# Mutational analysis of a minibinder against a CdiI immunity protein domain

The target is a CdiI immunity protein domain-containing protein from Gammaproteobacteria.

Target sequence: MTEMKLKYPESEVDFDVSPAYFIGGFDVYDREETLEVHLNTFDPNNEDEFKKIFEECFFNTRKIDALTVDHKVELVRVLKSALDKSDYDFNKILLDDHDECFYMPSEWNIVDPRCFFENIYSLINKRWK

Starting binder sequence: GPSEKTRERLEKVVEEFLELNPDKAKKHSAEEIVEKLMEMAEKGEDFDSAVPVDAILDYLRSQ

All structures and binding outcomes described here are computed predictions, not measurements.

## 1. T6R and V51H

Our reading of T6R with V51H is a predicted gain in affinity over the starting design. In the binder's first helix, Thr6 hydrogen-bonds to target Asp30, whereas the longer Arg6 lies against target Tyr29 and bonds to its backbone, despite the like charge of target Arg31 nearby. In the loop before the fourth helix, His51 keeps the valine's contact with target Tyr21 and adds Ala20. Broader packing at either site may explain the gain, and both mutations are carried forward.

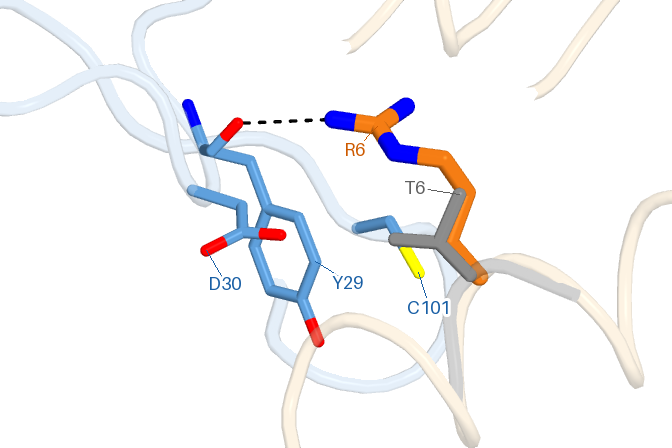
T6R beside target Tyr29, Asp30 and Cys101, with the old side chain in gray, the new one in orange and target residues in blue. These views use one predicted model apiece and draw its polar contacts as dashes; the text follows the consensus of the predictions, so the two can differ.

## 2. R9T

The R9T variant, set against the best design so far, is predicted to be a weaker binder. Arg9, in the binder's first helix, packs against target Glu100 and forms a salt bridge with it, while threonine only grazes target Asp99 and Cys101. The shorter side chain probably cannot span the gap, and arginine stays.

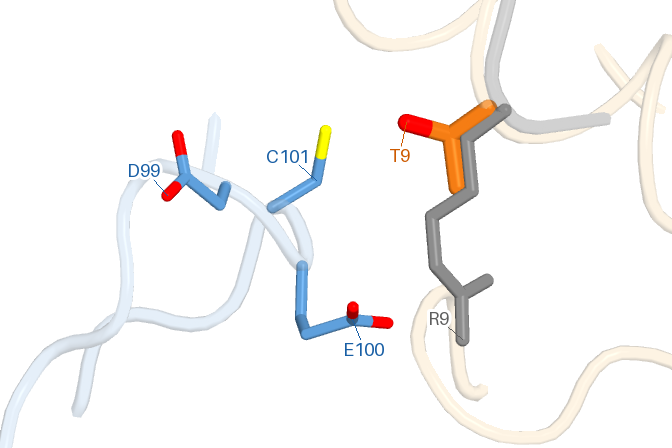
R9T with target Asp99, Glu100 and Cys101.

## 3. N21D

For binding to the target, N21D is predicted to be beneficial. Asn21, just after the binder's first helix, hydrogen-bonds to the backbone of target Glu12. Aspartate preserves that bond, packs against Glu12 and gains a hydrogen bond to target Ser11, plausibly because a carboxylate is a good acceptor for a hydroxyl. Elsewhere, binder Arg9 gains a bond to the backbone of target Glu100 and contact with Cys101. The mutation is adopted.

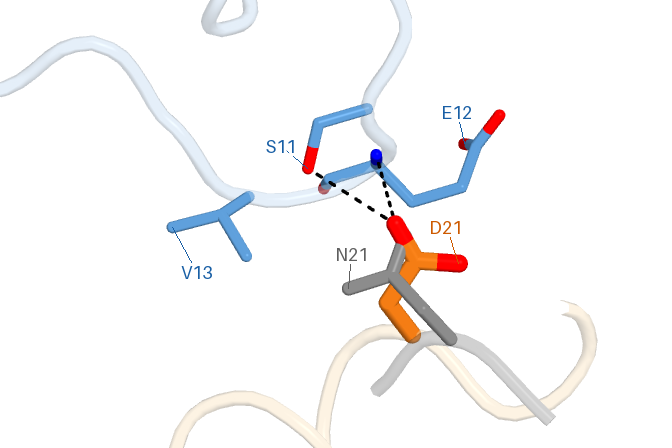
N21D with target Ser11, Glu12 and Val13.

## 4. P2K and A50R

The variant carrying P2K and A50R is predicted to gain affinity. At the binder's amino terminus, Lys2 retains the proline's contacts with target Tyr29 and Asp30, adding packing on Tyr103 and a salt bridge to Glu32. In the binder's loop, Ala50 scarcely reaches target Phe102, but Arg50 rests on Phe102 and Glu100 and hydrogen-bonds to the Ile93 backbone. Long, basic side chains seem to suit this acidic surface, although their contributions cannot be separated. Both join the best design so far.

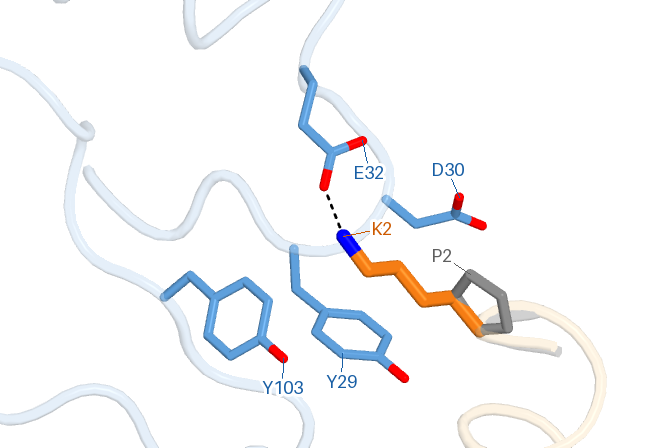
P2K with target Tyr29, Asp30, Glu32 and Tyr103.

## 5. A41S and D58E

We read A41S with D58E as a probable loss in computed affinity. In the binder's third helix, Ser41 is as marginal to target Arg31 as alanine is, and in the fourth, Glu58 reproduces the aspartate's packing and salt bridge with target Arg62. These contacts do not explain the result, though binder Lys2 loses its backbone bond to target Tyr29. Neither mutation is kept.

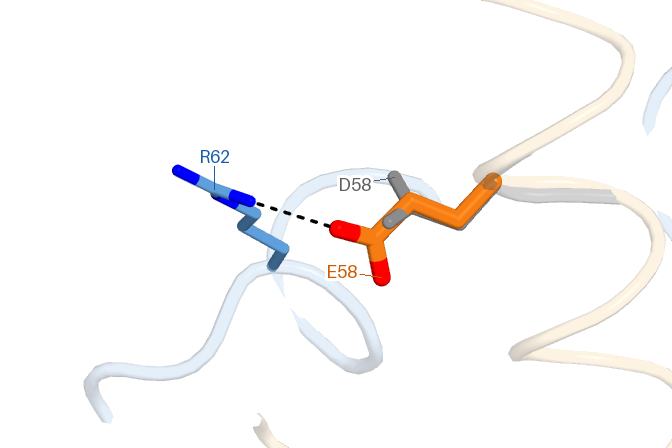
D58E with target Arg62.

## 6. F17Y

Compared with the best design so far, the F17Y variant is expected to bind more weakly. Either ring packs on target Val13 from the binder's first helix, but the added hydroxyl finds no bonding partner on the target, and binder Asp21 loses its bond to the backbone of target Glu12. A wholly nonpolar ring may suit this site better, so phenylalanine remains.

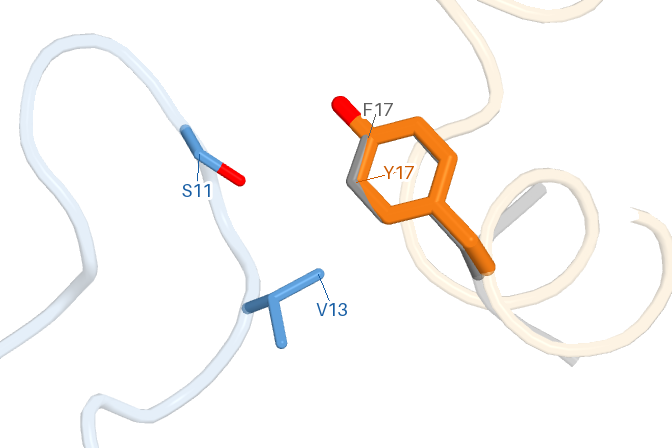
F17Y with target Ser11 and Val13.

## 7. K5R

The predicted effect of K5R on binding is neutral. In the binder's first helix, arginine maintains the lysine's salt bridge to target Asp99 and its packing on His98, while trading packing on Asp99 for Cys101. Either basic residue appears to serve, and lysine is retained.

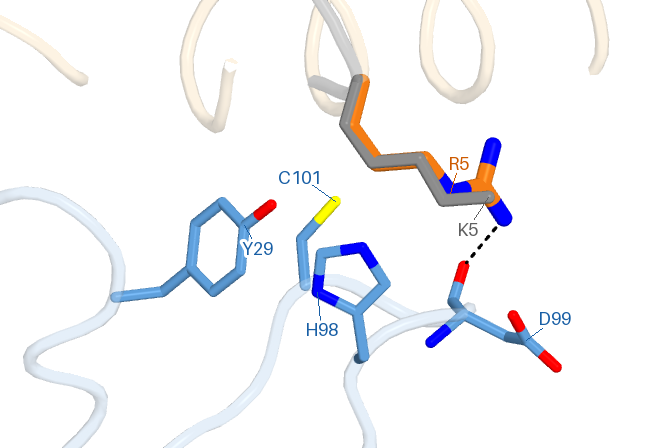
K5R with target Tyr29, His98, Asp99 and Cys101.

## 8. S3T and D54Y

With S3T and D54Y, the binder is predicted to lose affinity. Thr3, in the first helix, gains a hydrogen bond to target Asp30, which serine only brushes. In the fourth helix, however, Asp54 packs among target Tyr8, Tyr21 and Lys63 and hydrogen-bonds to Tyr21, whereas tyrosine keeps only the Lys63 contact. A poor fit of the bulky ring is a likely cause, though it is not tested alone, and both mutations are dropped.

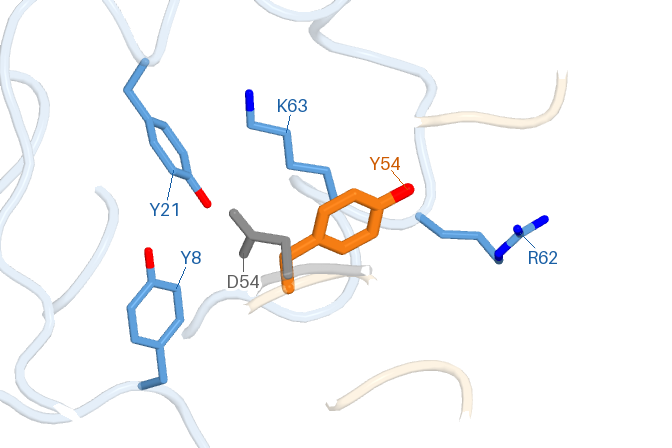
D54Y with target Tyr8, Tyr21, Arg62 and Lys63.

## 9. R6F and E45Y

Our reading of R6F with E45Y is a large loss in predicted affinity. The mutations remove the arginine side chain that bonds to target Tyr29 and replace the binder's loop residue Glu45, whose backbone bonds to target Arg31. The variant cannot be placed reliably on the target, so its contacts are unknown and neither aromatic residue can be singled out. Both are discarded.

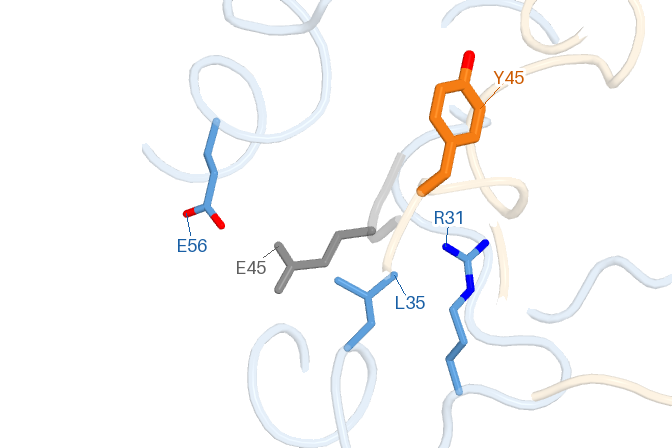
E45Y, with the variant laid onto the earlier design's pose, near target Arg31, Leu35 and Glu56.

## 10. D48E and R50Y

The variant with D48E and R50Y in the binder's loop is modelled as a weaker binder than the best design so far. Glu48 still packs on target Gly24 and adds a salt bridge to Lys63. Tyr50 covers target Glu100 and Phe102 as arginine does, but lacks its positive charge and its bond to the Ile93 backbone. Binder Phe47 and Ser49 also lose contacts, suggesting a disturbance of the loop that outweighs the new salt bridge. Neither mutation is adopted.

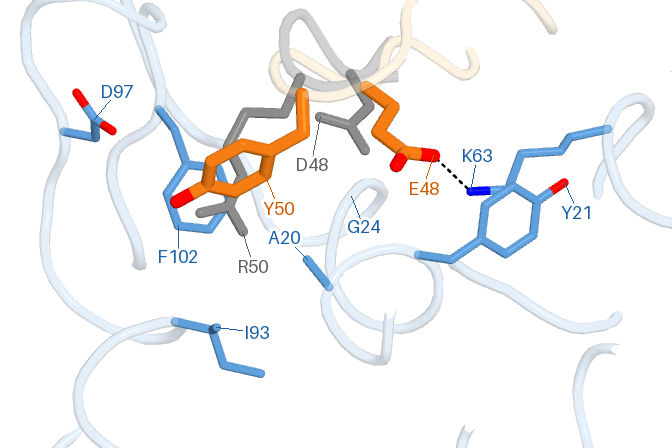
R50Y and D48E with target Ala20, Tyr21, Gly24, Lys63, Ile93, Asp97 and Phe102.

## 11. R9Y

For binding to the target, R9Y is expected to be neutral. Tyrosine gives up the arginine's hydrogen bond to the backbone of target Glu100 but still packs on Glu100 and Cys101. Taken with the threonine result, this suggests that reach and bulk matter more than charge at binder position 9. Arginine stays in place.

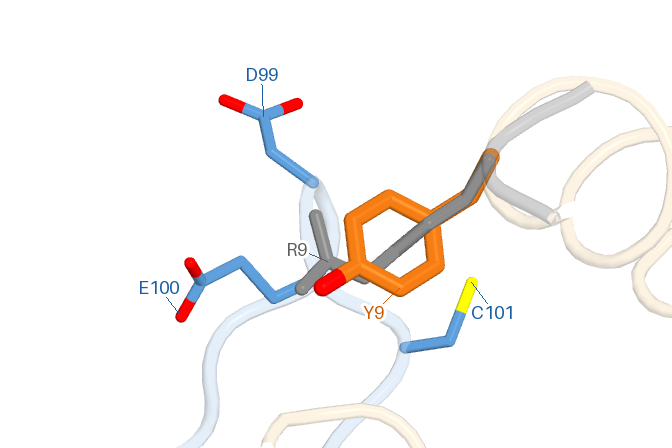
R9Y with target Asp99, Glu100 and Cys101.

## 12. H51L and D54Y

The variant combining H51L and D54Y loses a great deal of predicted affinity. Binder Leu51 touches target Tyr21 but, unlike histidine, not Ala20. Binder Tyr54 again retains only target Lys63, forfeiting Tyr8 and the hydrogen bond to Tyr21. The repeated pattern casts suspicion on Tyr54, although leucine may deepen the loss, and both are set aside.

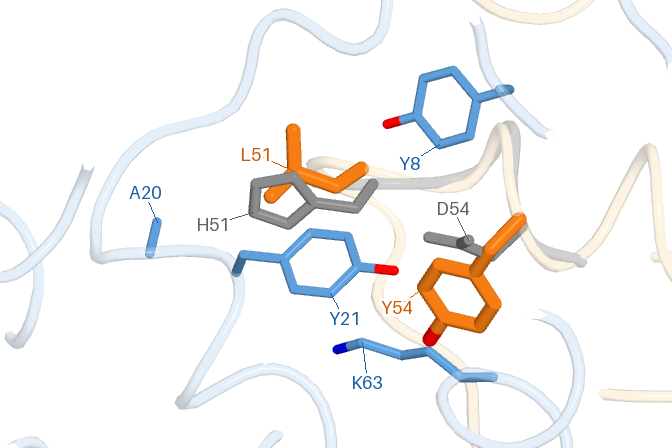
D54Y and H51L with target Tyr8, Ala20, Tyr21 and Lys63.

## 13. E45L

We read E45L as probably making no real difference to computed affinity. The backbone bond from this binder loop position to target Arg31 disappears, and leucine only skims target Arg31 and Arg62. Neither that bond nor the acidic side chain seems essential, but with nothing gained, glutamate is kept.

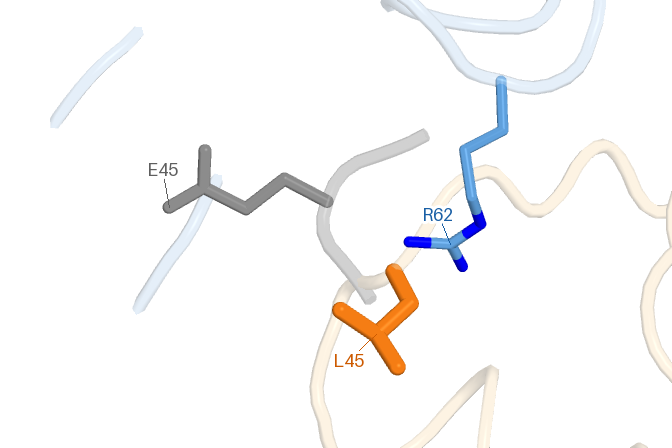
E45L near target Arg62, with the old binder laid onto the new pose.

## 14. R9K and D48N

Set against the best design so far, the variant with R9K and D48N is predicted to bind less tightly. Binder Lys9 forms a salt bridge with target Glu100 but loses the arginine's backbone bond and its packing on Cys101. Binder Asn48 sits on target Gly24 as aspartate does, yet its loop neighbors Phe47, Ser49 and Arg50 each lose contact with part of the target. Either the slimmer lysine or the altered loop could be responsible, and neither is retained.

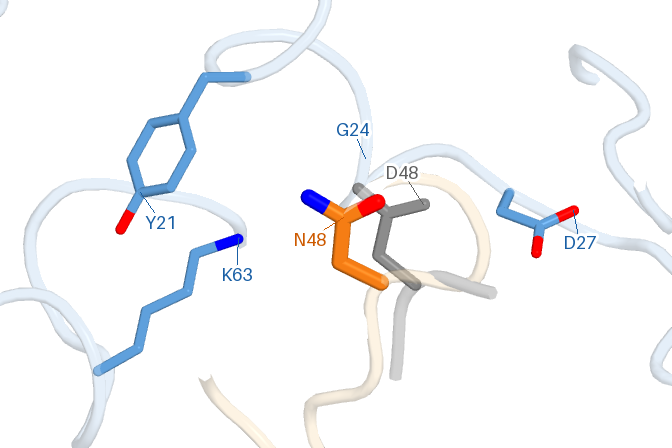
D48N with target Tyr21, Gly24, Asp27 and Lys63.

## 15. R9Q

For binding to the target, R9Q is predicted to be detrimental. Glutamine hardly reaches target Glu100 and Cys101, against which arginine and tyrosine both pack. Gains elsewhere, including a salt bridge from binder Arg6 to target Asp30, do not compensate. The result supports a need for a large side chain here, and arginine remains.

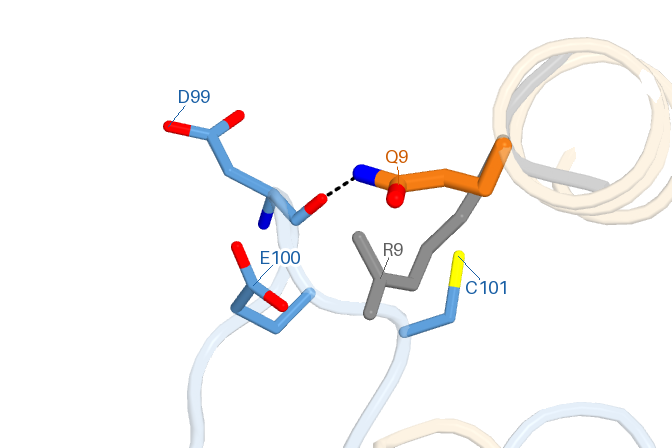
R9Q with target Asp99, Glu100 and Cys101.

## 16. F47Y

The F47Y variant is expected to lose affinity. This binder loop residue bonds to target Arg31 through its backbone in both designs, so the local contact offers no explanation. The effect may be indirect, since in the binder's first helix Lys2 and Arg6 loosen their hold on target Tyr29 and Lys5 leaves target His98. Phenylalanine is kept.

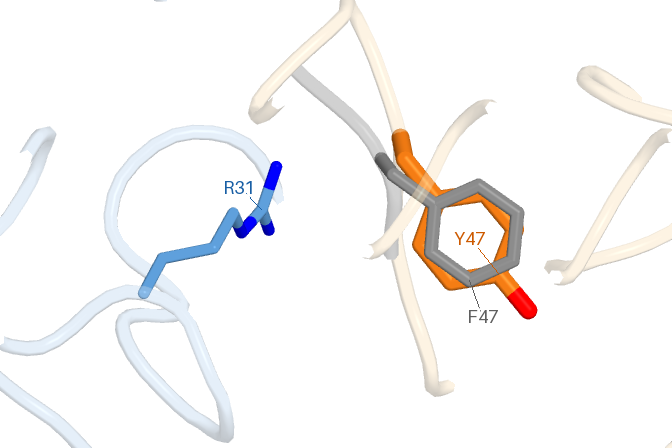
F47Y with target Arg31.

## 17. R6D and D46W

Our reading of R6D with D46W is a probable fall in predicted affinity. Binder Asp6 still touches target Tyr29 but loses the bond to its backbone, and it brings negative charge toward an acidic region. In the binder's loop, Trp46 exchanges the aspartate's contact with target Thr61 for Gly25. Binder Lys5 also stops packing on target His98 and Asp99. Charge repulsion or the tryptophan's bulk might shift the first helix, and both mutations are abandoned.

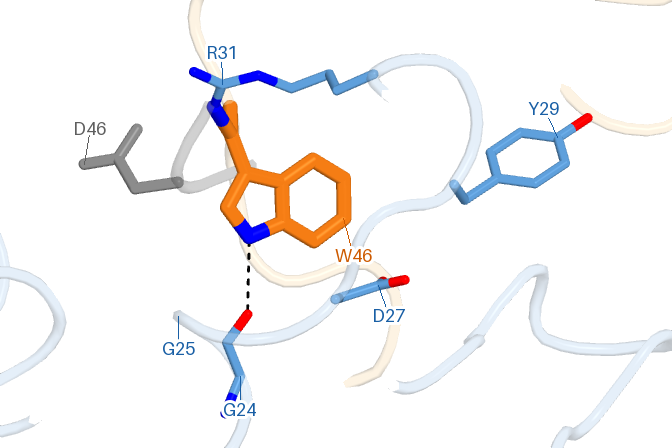
D46W near target Gly24, Gly25, Asp27, Tyr29 and Arg31, with the old binder laid onto the new pose.

## 18. R50S and L57V

The variant with R50S and L57V is computed to be a weaker binder than the best design so far. Binder Ser50 retains target Glu100 but not the arginine's contacts with Ile93 and Phe102. In the binder's fourth helix, Val57 keeps target Tyr8 but loses the leucine's contact with Ser11. Both mutations shorten a side chain, so reduced packing is a plausible cause, and neither is carried forward.

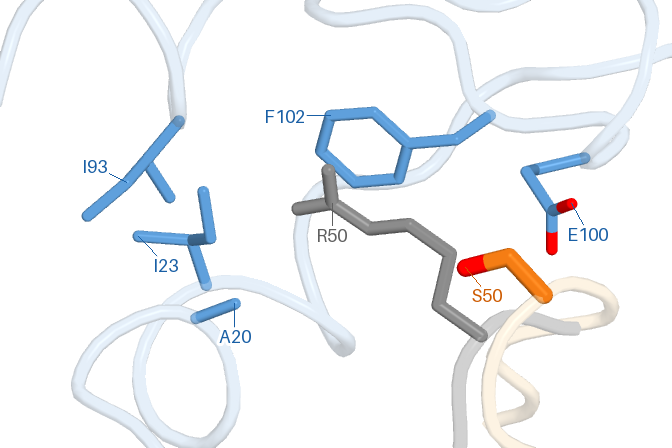
R50S with target Ala20, Ile23, Ile93, Glu100 and Phe102.

## 19. H51D

The expected effect of H51D on binding is neutral. Binder His51 packs on target Ala20 and Tyr21, whereas aspartate makes only glancing contact with Tyr8 and Tyr21. Binder Arg50 also loses its bond to the backbone of target Ile93. The contacts do not explain this tolerance, which suggests that neither interaction is indispensable. Histidine is retained.

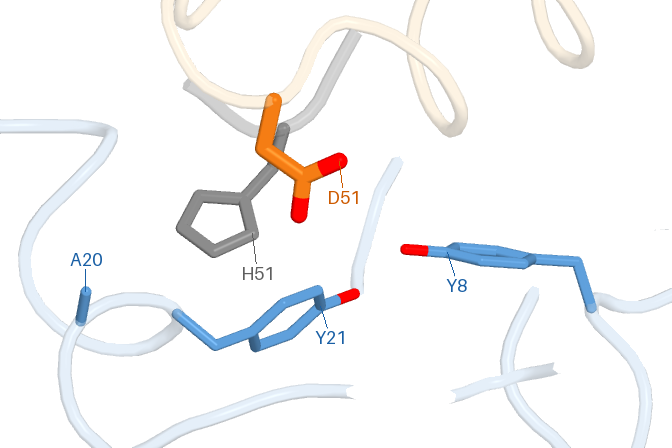
H51D with target Tyr8, Ala20 and Tyr21.

## What the predictions favor

The best design overall is design 4, which carries P2K, T6R, N21D, A50R and V51H. It is predicted to bind far better than the starting design, with a confidently modelled interface.

Final binder sequence: GKSEKRRERLEKVVEEFLELDPDKAKKHSAEEIVEKLMEMAEKGEDFDSRHPVDAILDYLRSQ

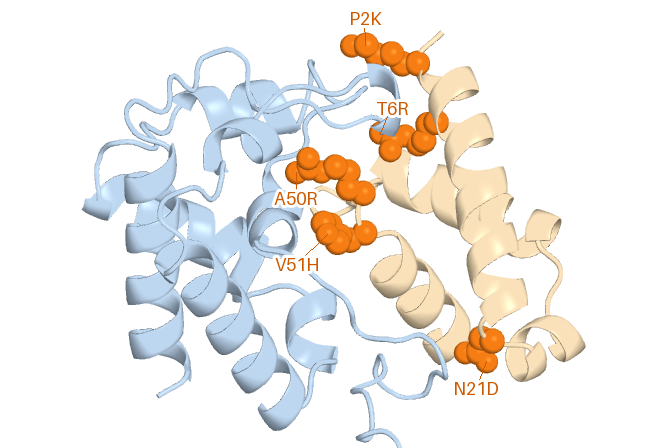
The final complex, with the target in pale blue, the binder in pale orange and side chains that differ from the start as orange spheres.

The predictions favor long, mostly basic side chains facing the target's acidic stretches, from Tyr29 to Glu32 and from His98 to Tyr103. On the binder these are Lys2, Arg6, Arg50 and either lysine or arginine at position 5, although the first three are only ever changed alongside another mutation. Binder position 9 appears to need size more than charge, with arginine or tyrosine preferred to threonine or glutamine.

Toward the target's amino terminus, the models favor binder Asp21 against Ser11 and Glu12, and binder Phe17 against Val13. The binder's fourth helix presents a compact Asp54 to target Tyr21 and Lys63, Leu57 to target Tyr8 and Ser11, and Asp58 to target Arg62. Binder positions 45 and 51 tolerate at least some change.

The predictions argue against tyrosine at binder positions 17 and 47. On the less direct evidence of paired mutations, they also disfavor tyrosine at 54, phenylalanine or aspartate at 6, and replacement of Asp48 or Arg50. A new salt bridge or hydrogen bond does not by itself raise predicted affinity, and the preferred designs add such bonds while preserving most of the packing around them.